# Design review: an antibody Fv against a DUF7661 family protein

The target is a DUF7661 family protein from Enterobacterales, and the sequence shown may be only one domain of it. The binder is an antibody Fv, and residues are numbered sequentially along each chain. All the structures and binding outcomes described here are computed predictions; none has been measured.

Target sequence: MMVFNVFGRTIGVKAAESGWKLYRVDLTENKHSPLRGYVIPPDVELNDLTQWLDDIFHEMATAENSEVKHLK

Starting binder: VH: QVQLQQSGAELMKPGASVKISCKATGYTYTSSIIEWVKQRPGHGLEWIGEIDLGDGDTHYNEKFKGKATFTADKSSNTAYMQLSSLTSEDSAVYYCARKGVYGYLNAFYWGQGTSVTVSS VL: DIKMTQSPSSMYASLGERVTITCKASQDDFSVFNWFQQKPGKSPKTLIYRKSRLEDGVPSRFSGSGSGQDYSLTISSLEYEDMGIYYCLQISSEESTFGSGTKLEIK

Structure prediction before any mutation:
Amino acid sequence: MMVFNVFGRTIGVKAAESGWKLYRVDLTENKHSPLRGYVIPPDVELNDLTQWLDDIFHEMATAENSEVKHLK
Amino acid sequence: QVQLQQSGAELMKPGASVKISCKATGYTYTSSIIEWVKQRPGHGLEWIGEIDLGDGDTHYNEKFKGKATFTADKSSNTAYMQLSSLTSEDSAVYYCARKGVYGYLNAFYWGQGTSVTVSS
Amino acid sequence: DIKMTQSPSSMYASLGERVTITCKASQDDFSVFNWFQQKPGKSPKTLIYRKSRLEDGVPSRFSGSGSGQDYSLTISSLEYEDMGIYYCLQISSEESTFGSGTKLEIK
Repeated sequence: MMVFNVFGRTIGVKAAESGWKLYRVDLTENKHSPLRGYVIPPDVELNDLTQWLDDIFHEMATAENSEVKHLK
Repeated sequence: QVQLQQSGAELMKPGASVKISCKATGYTYTSSIIEWVKQRPGHGLEWIGEIDLGDGDTHYNEKFKGKATFTADKSSNTAYMQLSSLTSEDSAVYYCARKGVYGYLNAFYWGQGTSVTVSS
Repeated sequence: DIKMTQSPSSMYASLGERVTITCKASQDDFSVFNWFQQKPGKSPKTLIYRKSRLEDGVPSRFSGSGSGQDYSLTISSLEYEDMGIYYCLQISSEESTFGSGTKLEIK
């Protein structure tokens, strides 16, 4: 599972046959829960995931948390 | 044009089980996640749960755990819902719906509904 | 635990009126919020998805808005074809919750 910082929130992304599935991730507890309202289309390339997350969640951006970053 | 075709109406006795099918047809790039929804006569919509046709992953409304069971046949793009231990409260129209996913598309595409009647 | 309050449960309105239907939902930054219309004997039809996005083929007189816990569906100028029952839906990580519905009738 790839992990991103999305405007200060930790989001996991996992490939699945229906598309890329999203998870809210707690790195301290090593736990995750599904974000069921969101599936990234399966033809989106790995290198494009950061831009997709930015576009969808852009309303969450603040001055203190202005970017989407791939963590691991 | 994506279509969801549900199995026909069922007349059932109390205590029996019923299995409803939902087949996705048409040419599409939409998601393989199927939602199940209950509507009793004179009542609103109630979410039962969902299944991913691709990997079999399921999520259930807690109220329906033990009542509803989802399965899928990936090769035929068909989802199934089994309702067990039927009572009169299970008499309803049951809808399947396909959740659109391509980034910004979370619209639902609804099946025609399956009427289940549990008679005394 | 009921997490959704939809108002009103029913209403009468005149042609050309502005109609607003509201849902108070659970606070969840990652939830998705949809609106549906259902006419008698028919399957529900998607009107609005992701809070404010209009489904293809839905007239522009329909709009959705909201933030936090408060969401609304607005019909800017009511038409006869708008009679029916309206439902909101919140999709969260654990479950999806429909509103109880609003029956809209025209005088």

The site combines a basic strand surface (target Arg9, Lys21, Arg24), a central loop running from target Leu35 to Pro41, and a helix offering target Trp52, Ile56, Phe57, Glu59 and Met60. The heavy chain covers target Lys21 and much of the loop, while the light chain reaches target Arg9, Arg24 and the helix. Both chains meet at target Arg36.

Each candidate below is compared with the running best, which at first is the starting binder.

## Heavy-chain Asp52Gly + heavy-chain Gly103Pro

Heavy-chain Asp52, in CDR-H2, hydrogen-bonds to target Ser18 and forms a salt bridge with target Lys21. Heavy-chain Gly103, in CDR-H3, only grazes target Val39, Pro41 and Trp52. With both swaps, the candidate ranks far worse, and the running best stands. Neither new residue holds a lasting contact, and light-chain Lys51 also loses its salt bridge with target Glu59. Removing a negative charge beside a lysine probably hurts, though the proline may contribute.

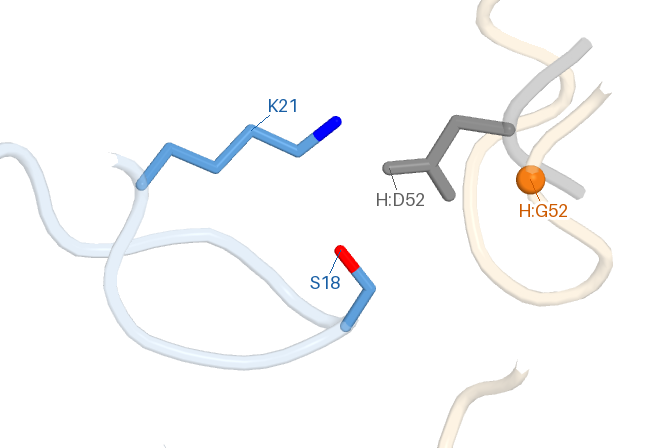
Heavy-chain Asp52Gly, with the old side chain in gray, the new residue in orange and target Ser18 and Lys21 in blue. Each close-up shows one of several predicted models, with close polar atoms joined by dashes; a bond that most other predictions lack is treated as absent in the text.

## Heavy-chain Glu50Trp + heavy-chain Val101Arg + light-chain Ile91Trp

Heavy-chain Glu50 (CDR-H2) forms a salt bridge with target Arg36, heavy-chain Val101 (CDR-H3) rests against target Val39, and light-chain Ile91 (CDR-L3) lies on target Arg36. This candidate is predicted to bind far more weakly, so it is not kept. The model gives no trustworthy placement, so new contacts cannot be read. A likely factor is the loss of the glutamate's charge opposite an arginine, but three swaps share the result.

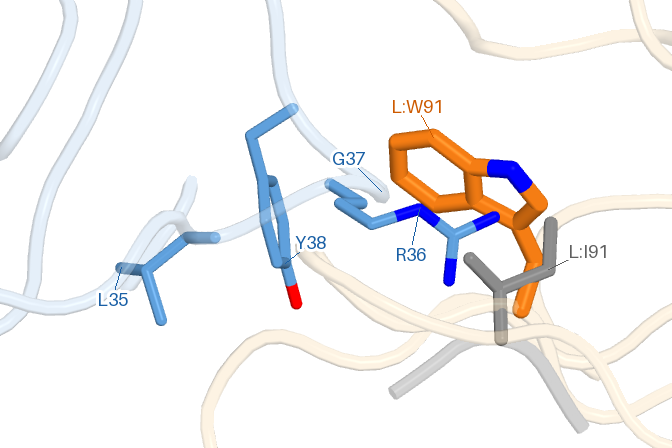
Light-chain Ile91Trp, laid onto the earlier design's pose, near target Leu35, Arg36, Gly37 and Tyr38.

## Heavy-chain Glu50Arg + heavy-chain Asp52Glu + heavy-chain Asp57Asn

All three residues sit in CDR-H2. Glu50 pairs with target Arg36; Asp52 and Asp57 both pair with target Lys21, and Asp52 also hydrogen-bonds to target Ser18. The candidate is expected to be a far weaker binder, and the running best is unchanged. Again the modelled pose is too uncertain to interpret. Arginine facing arginine should repel, and asparagine gives up a charge; the longer glutamate's share is unknown.

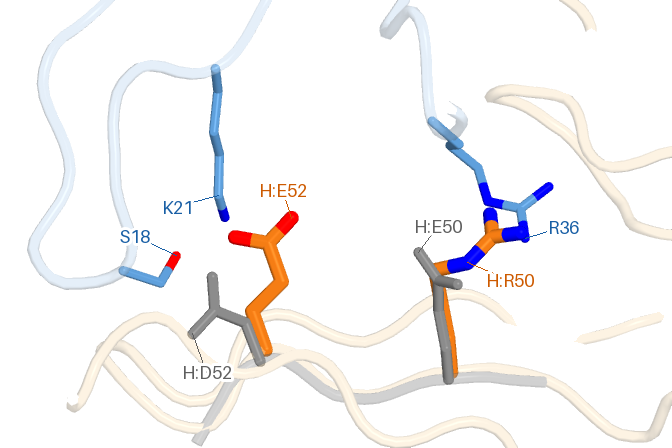
Heavy-chain Asp52Glu and Glu50Arg, laid onto the earlier design's pose, near target Ser18, Lys21 and Arg36.

## Heavy-chain Asp57Trp + light-chain Asp29Thr + light-chain Ser92Thr

Heavy-chain Asp57 forms a salt bridge with target Lys21, and light-chain Asp29 (CDR-L1) forms one with target Arg9. Light-chain Ser92 (CDR-L3) makes a backbone hydrogen bond to target Arg36. Together the swaps are predicted to weaken binding, and none is carried forward. Trp57 finds no stable partner, Thr29 rests on target Arg9 and Met60, and Thr92 keeps the backbone bond. Two lost salt bridges are the likeliest cause.

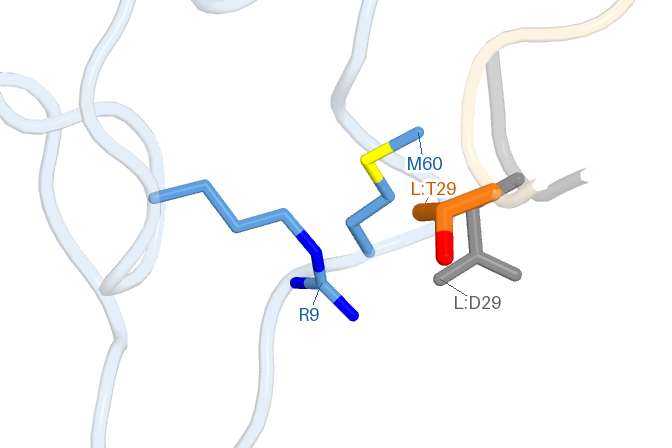
Light-chain Asp29Thr beside target Arg9 and Met60.

## Light-chain Val32Phe + light-chain Ser92Thr + light-chain Ser93Thr

Light-chain Val32 (CDR-L1) lies against target Gly37 and Tyr38. Ser92 again offers its backbone to target Arg36, while neighboring Ser93 has only marginal contact with target Pro34 and Arg36. The candidate ranks worse, leaving the running best in place. Phe32 keeps target Tyr38 but loses Gly37, Thr93 now meets target Leu35, and light-chain Ile91 and heavy-chain Lys99 both let go of target Arg36. The added bulk may disturb this crowded area, though no single swap can be blamed.

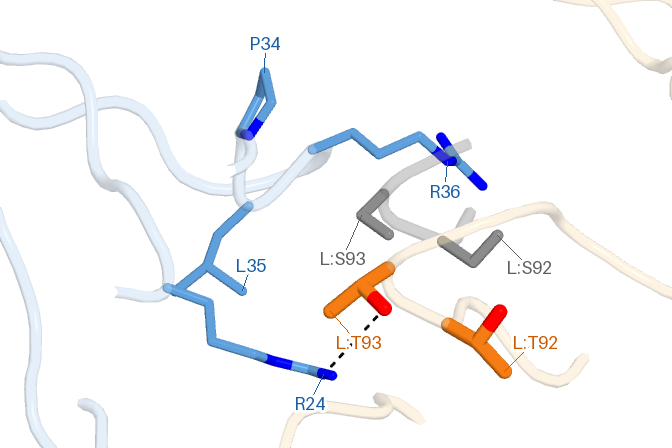
Light-chain Ser93Thr and Ser92Thr near target Arg24, Pro34, Leu35 and Arg36.

## Heavy-chain Val101Thr + light-chain Phe30Leu

Heavy-chain Val101 touches target Val39. Light-chain Phe30, in CDR-L1, covers target Arg9, Ile11, Arg24, Leu35, Phe57 and Met60, with a backbone hydrogen bond to target Tyr38. This pair is predicted to strengthen binding, and both swaps enter the running best. Leu30 retains the backbone bond and most of the greasy contacts, giving up target Arg9 and Ile11, while Thr101 has no lasting contact. Light-chain Ser93 gains a hydrogen bond to target Ser33. The smaller leucine may fit more easily, but the contacts do not settle which swap helps.

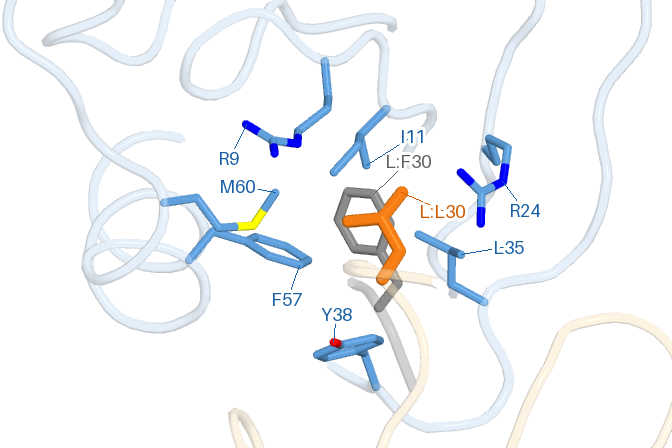
Light-chain Phe30Leu among target Arg9, Ile11, Arg24, Leu35, Tyr38, Phe57 and Met60.

## Heavy-chain Tyr104Lys + light-chain Ser96Ala

Heavy-chain Tyr104 (CDR-H3) skims target Ile56, and light-chain Ser96 (CDR-L3) hydrogen-bonds to target Arg36. With these swaps the candidate ranks far worse, and the running best holds. Neither replacement keeps a target contact, and heavy-chain Trp47 and the light-chain Ser92 backbone also lose target Arg36. Alanine cannot replace the serine side chain's hydrogen bond, which may be part of the cause.

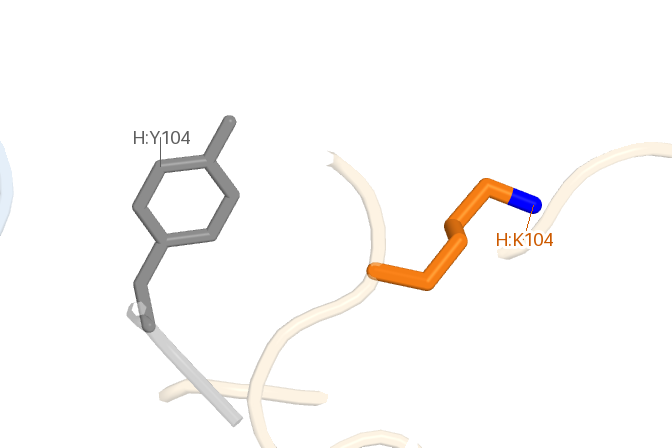
Heavy-chain Tyr104Lys, with the old binder laid onto the new pose and no target residue close enough to draw.

## Heavy-chain Glu50Val + heavy-chain Leu105Tyr + light-chain Ile91Leu

Glu50 still pairs with target Arg36, heavy-chain Leu105 (CDR-H3) sits on target Gly37, and light-chain Ile91 covers target Arg36. The trio is predicted to bind far more weakly and is dropped. Val50 has only slight contact with target Arg36, Tyr105 shifts to target Ile56, and Leu91 just reaches target Gly37. Heavy-chain Trp47 and Asp57 lose their contacts too. An uncharged valine cannot balance the arginine, a probable contributor.

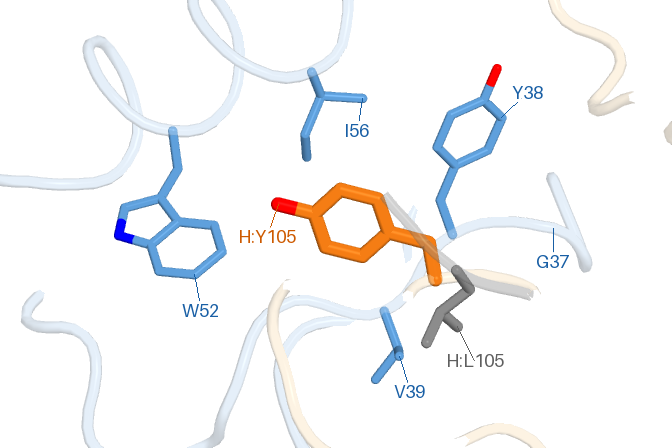
Heavy-chain Leu105Tyr near target Gly37, Tyr38, Val39, Trp52 and Ile56.

## Heavy-chain Leu105Phe + light-chain Ser31Gln

Leu105 rests on target Gly37, and light-chain Ser31 (CDR-L1) makes only slight contact with target Tyr38. The outcome is a worse ranking, so neither swap is kept. Phe105 has no steady contact, while Gln31 touches target Tyr38 as lightly as before. Light-chain Asp29 trades target Arg9 for Arg24, Asp28 loses Arg24, and heavy-chain Asp57 loses target Lys21. The larger aromatic ring may suit this spot poorly.

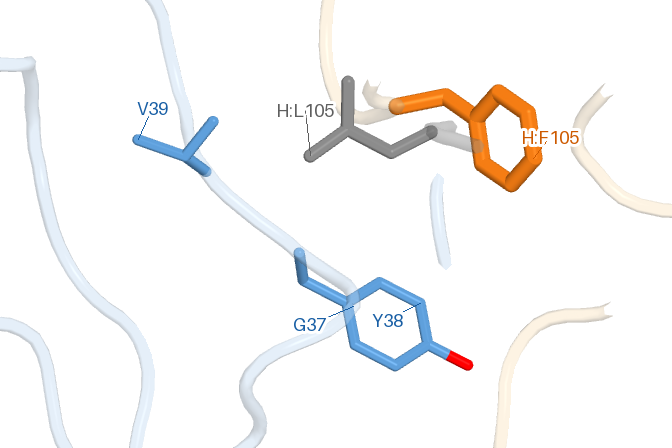
Heavy-chain Leu105Phe near target Gly37, Tyr38 and Val39.

## Heavy-chain Tyr104Met + light-chain Asp28Ala + light-chain Leu30Phe

Tyr104 lightly touches target Ile56, light-chain Asp28 (CDR-L1) forms a salt bridge with target Arg24, and Leu30 covers target Arg24, Leu35, Phe57 and Met60. This candidate is expected to be a far weaker binder, and the running best remains. Met104 gains target Trp52 and Ile56, and Phe30 regains target Arg9 and Ile11, yet more contact does not bring a better ranking. Ala28 has no charge for target Arg24, a plausible cost, even though Asp29 now pairs there.

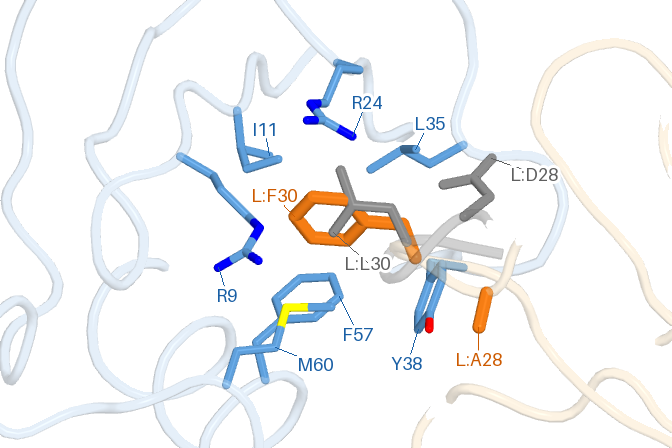
Light-chain Leu30Phe and Asp28Ala near target Arg9, Ile11, Arg24, Leu35, Tyr38, Phe57 and Met60.

## Heavy-chain Gly54Glu + light-chain Ile91Leu + light-chain Ser93Arg

Heavy-chain Gly54 (CDR-H2) just touches target Glu17, and Ile91 covers target Arg36. Ser93 hydrogen-bonds to target Ser33 and the Pro34 backbone, and its own backbone bonds to target Arg36. The combination ranks far worse and is set aside. Glu54 reaches target Ser18 and Lys21 but also sits near target Glu17, while Arg93 moves against target Arg24. Both new side chains bring like charges together, which probably offsets their gains.

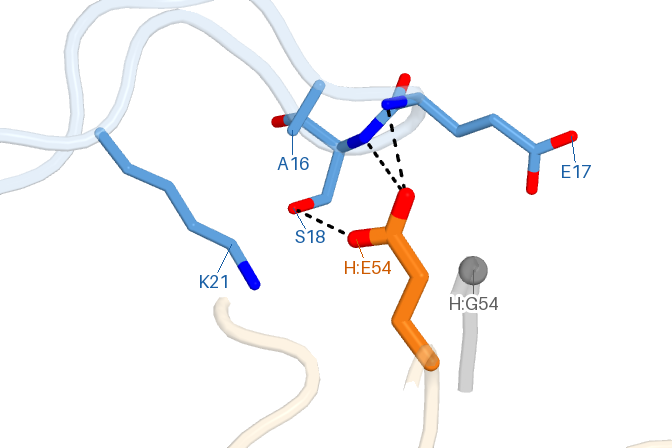
Heavy-chain Gly54Glu near target Ala16, Glu17, Ser18 and Lys21.

## Heavy-chain Leu53Ile + heavy-chain Tyr102Gly + heavy-chain Asn106Gly

Heavy-chain Leu53 (CDR-H2) has no lasting target contact. In CDR-H3, Tyr102 hydrogen-bonds to the backbone of target Ser18 and covers target Val39, Pro41 and Pro42, while Asn106 bonds to the backbone of target Gly37. The candidate is predicted to bind more tightly, and all three swaps join the running best. Both glycines keep only faint contact, but heavy-chain Thr101 now hydrogen-bonds to the backbone of target Val39, and Leu105 meets target Ile56. Smaller residues may let the loop settle differently; the contact changes alone do not prove it.

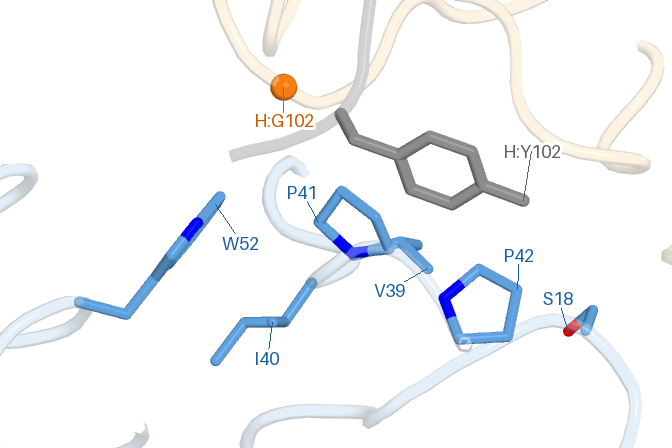
Heavy-chain Tyr102Gly near target Ser18, Val39, Ile40, Pro41, Pro42 and Trp52.

## Heavy-chain Asp52Tyr + heavy-chain Gly102His

Asp52 still holds target Ser18 and Lys21, and Gly102 lightly touches target Pro41 and Trp52. These swaps are predicted to weaken binding, so the running best does not change. Tyr52 lies against target Ser18 and Lys21 without the salt bridge, and His102 has no stable contact. Thr101 also loses its bond to target Val39. Tyrosine's lack of negative charge beside the lysine is a likely reason, with histidine's part unresolved.

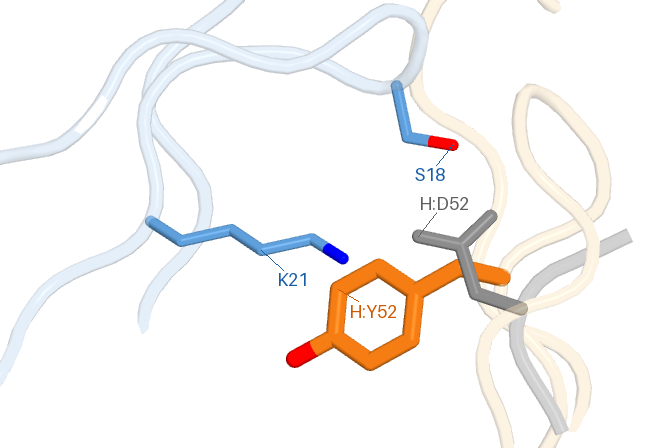
Heavy-chain Asp52Tyr beside target Ser18 and Lys21.

## Heavy-chain Lys99Leu + heavy-chain Leu105Ile + light-chain Ser52Asn

Heavy-chain Lys99 (CDR-H3) hydrogen-bonds to the backbone of target Arg36 but also places two positive charges close together. Leu105 covers target Tyr38, Val39 and Ile56, and light-chain Ser52 (CDR-L2) has no lasting contact. The candidate ranks better, and all three swaps are carried forward. Leu99 only grazes target Gly37, Ile105 adds target Ile40 and Trp52, and Asn52 hydrogen-bonds to target Glu59. Heavy-chain Glu35 now forms a salt bridge with target Arg36. Relief of the like-charge clash is one likely benefit, though the swaps are not separated.

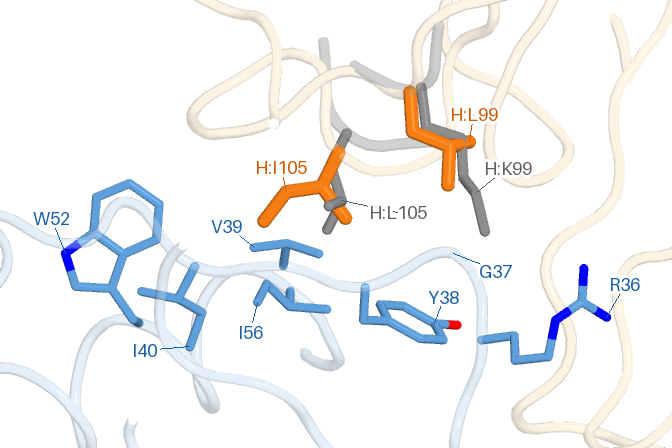
Heavy-chain Leu105Ile and Lys99Leu near target Arg36, Gly37, Tyr38, Val39, Ile40, Trp52 and Ile56.

## Light-chain Leu30Tyr + light-chain Glu94Arg

Leu30 covers target Arg9, Arg24, Leu35, Phe57 and Met60, and light-chain Glu94 (CDR-L3) is only marginally in contact with target Arg36. The pair is expected to be a weaker binder and is not adopted. Tyr30 keeps those contacts and adds target Ile11, while Arg94 stays near target Arg36. Another positive charge there is probably unhelpful, but tyrosine's effect cannot be separated.

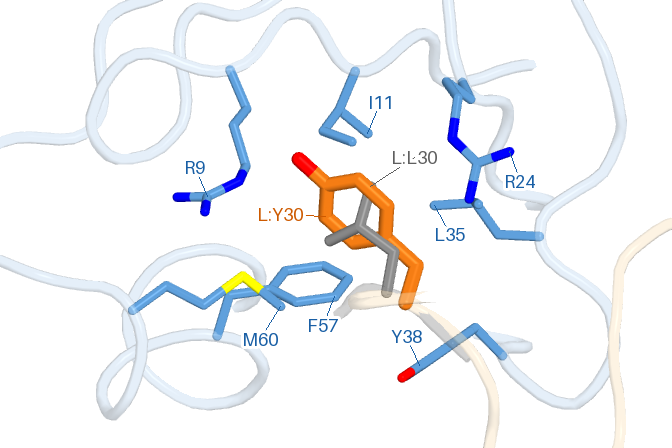
Light-chain Leu30Tyr among target Arg9, Ile11, Arg24, Leu35, Tyr38, Phe57 and Met60.

## Heavy-chain Asp57Gly + light-chain Lys51Leu + light-chain Arg53Asp

Asp57 pairs with target Lys21, light-chain Lys51 (CDR-L2) pairs with target Glu59, and light-chain Arg53 (CDR-L2) lightly touches target Asp55 and Ile56. With all three replaced, the candidate ranks far worse, and the running best stays. None of the new residues holds a steady contact. Losing two salt bridges, and placing an aspartate near an acidic patch, plausibly accounts for much of the drop.

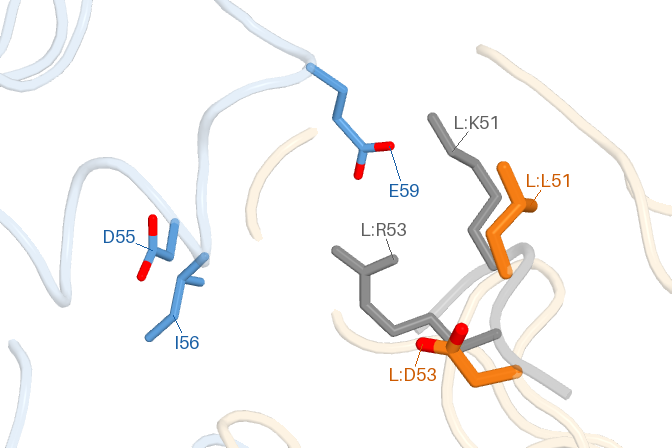
Light-chain Lys51Leu and Arg53Asp near target Asp55, Ile56 and Glu59.

## Heavy-chain Glu35Ala + light-chain Ser93Leu

Heavy-chain Glu35 (CDR-H1) forms a salt bridge with target Arg36, and Ser93 hydrogen-bonds to the backbone of target Pro34. Replacing both is predicted to weaken binding by a wide margin, and neither swap is kept. Ala35 has no target contact, and Leu93 shifts onto target Arg24 and Ser33. Heavy-chain Trp47 also leaves target Arg36. The missing glutamate charge is a likely cause, alongside the lost serine bond.

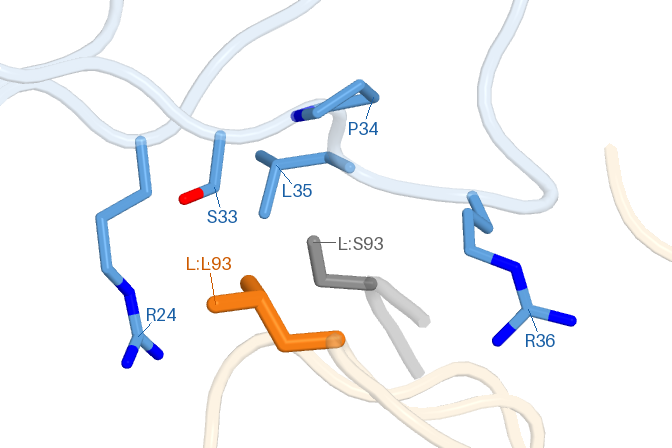
Light-chain Ser93Leu near target Arg24, Ser33, Pro34, Leu35 and Arg36.

## The overall best

The overall best is the candidate carrying heavy-chain Lys99Leu + Leu105Ile + light-chain Ser52Asn on top of the earlier accepted swaps. It ranks far better than the starting binder, and its modelled interface is confident.

Final binder: VH: QVQLQQSGAELMKPGASVKISCKATGYTYTSSIIEWVKQRPGHGLEWIGEIDIGDGDTHYNEKFKGKATFTADKSSNTAYMQLSSLTSEDSAVYYCARLGTGGYIGAFYWGQGTSVTVSS VL: DIKMTQSPSSMYASLGERVTITCKASQDDLSVFNWFQQKPGKSPKTLIYRKNRLEDGVPSRFSGSGSGQDYSLTISSLEYEDMGIYYCLQISSEESTFGSGTKLEIK

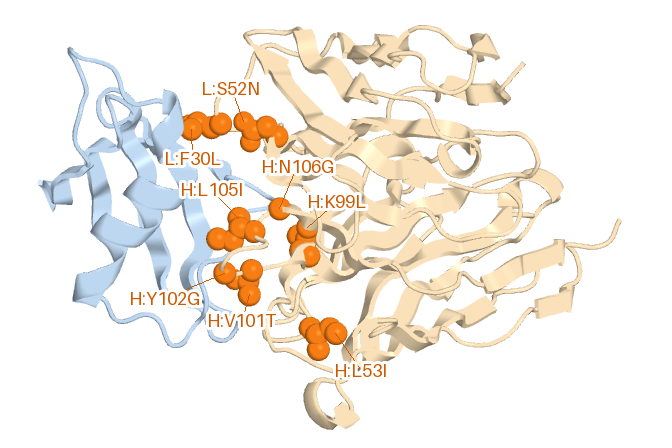
The whole final complex, with the target in pale blue, the binder in pale orange and the side chains that differ from the start as orange spheres.

## What this target wants from a binder

The predictions favor acidic side chains facing the target's basic residues. Heavy-chain Asp52 and Asp57 serve target Lys21, heavy-chain Glu50 and Glu35 serve target Arg36, and light-chain Asp28 and Asp29 serve target Arg24 and Arg9. Every candidate that replaces one of these ranks worse, though always alongside other swaps. On the helix the charges reverse: light-chain Lys51 suits target Glu59, and Asn52 adds a polar contact.

In the middle, the predictions favor compact, greasy residues. Isoleucine is the best-ranked choice tried at heavy-chain 105, where tyrosine and phenylalanine appear in losing candidates. Leucine holds the same place at light-chain 30, and isoleucine at light-chain 91. Small serines at light-chain 92, 93 and 96 also look worth keeping, as does glycine at heavy-chain 102.

Avoid adding positive charge near target Arg36 or Arg24, or negative charge near target Glu17 or Asp55. Do not count contacts as proof either: several losing candidates gain them. Because the swaps came in groups, testing them singly is the most useful next step.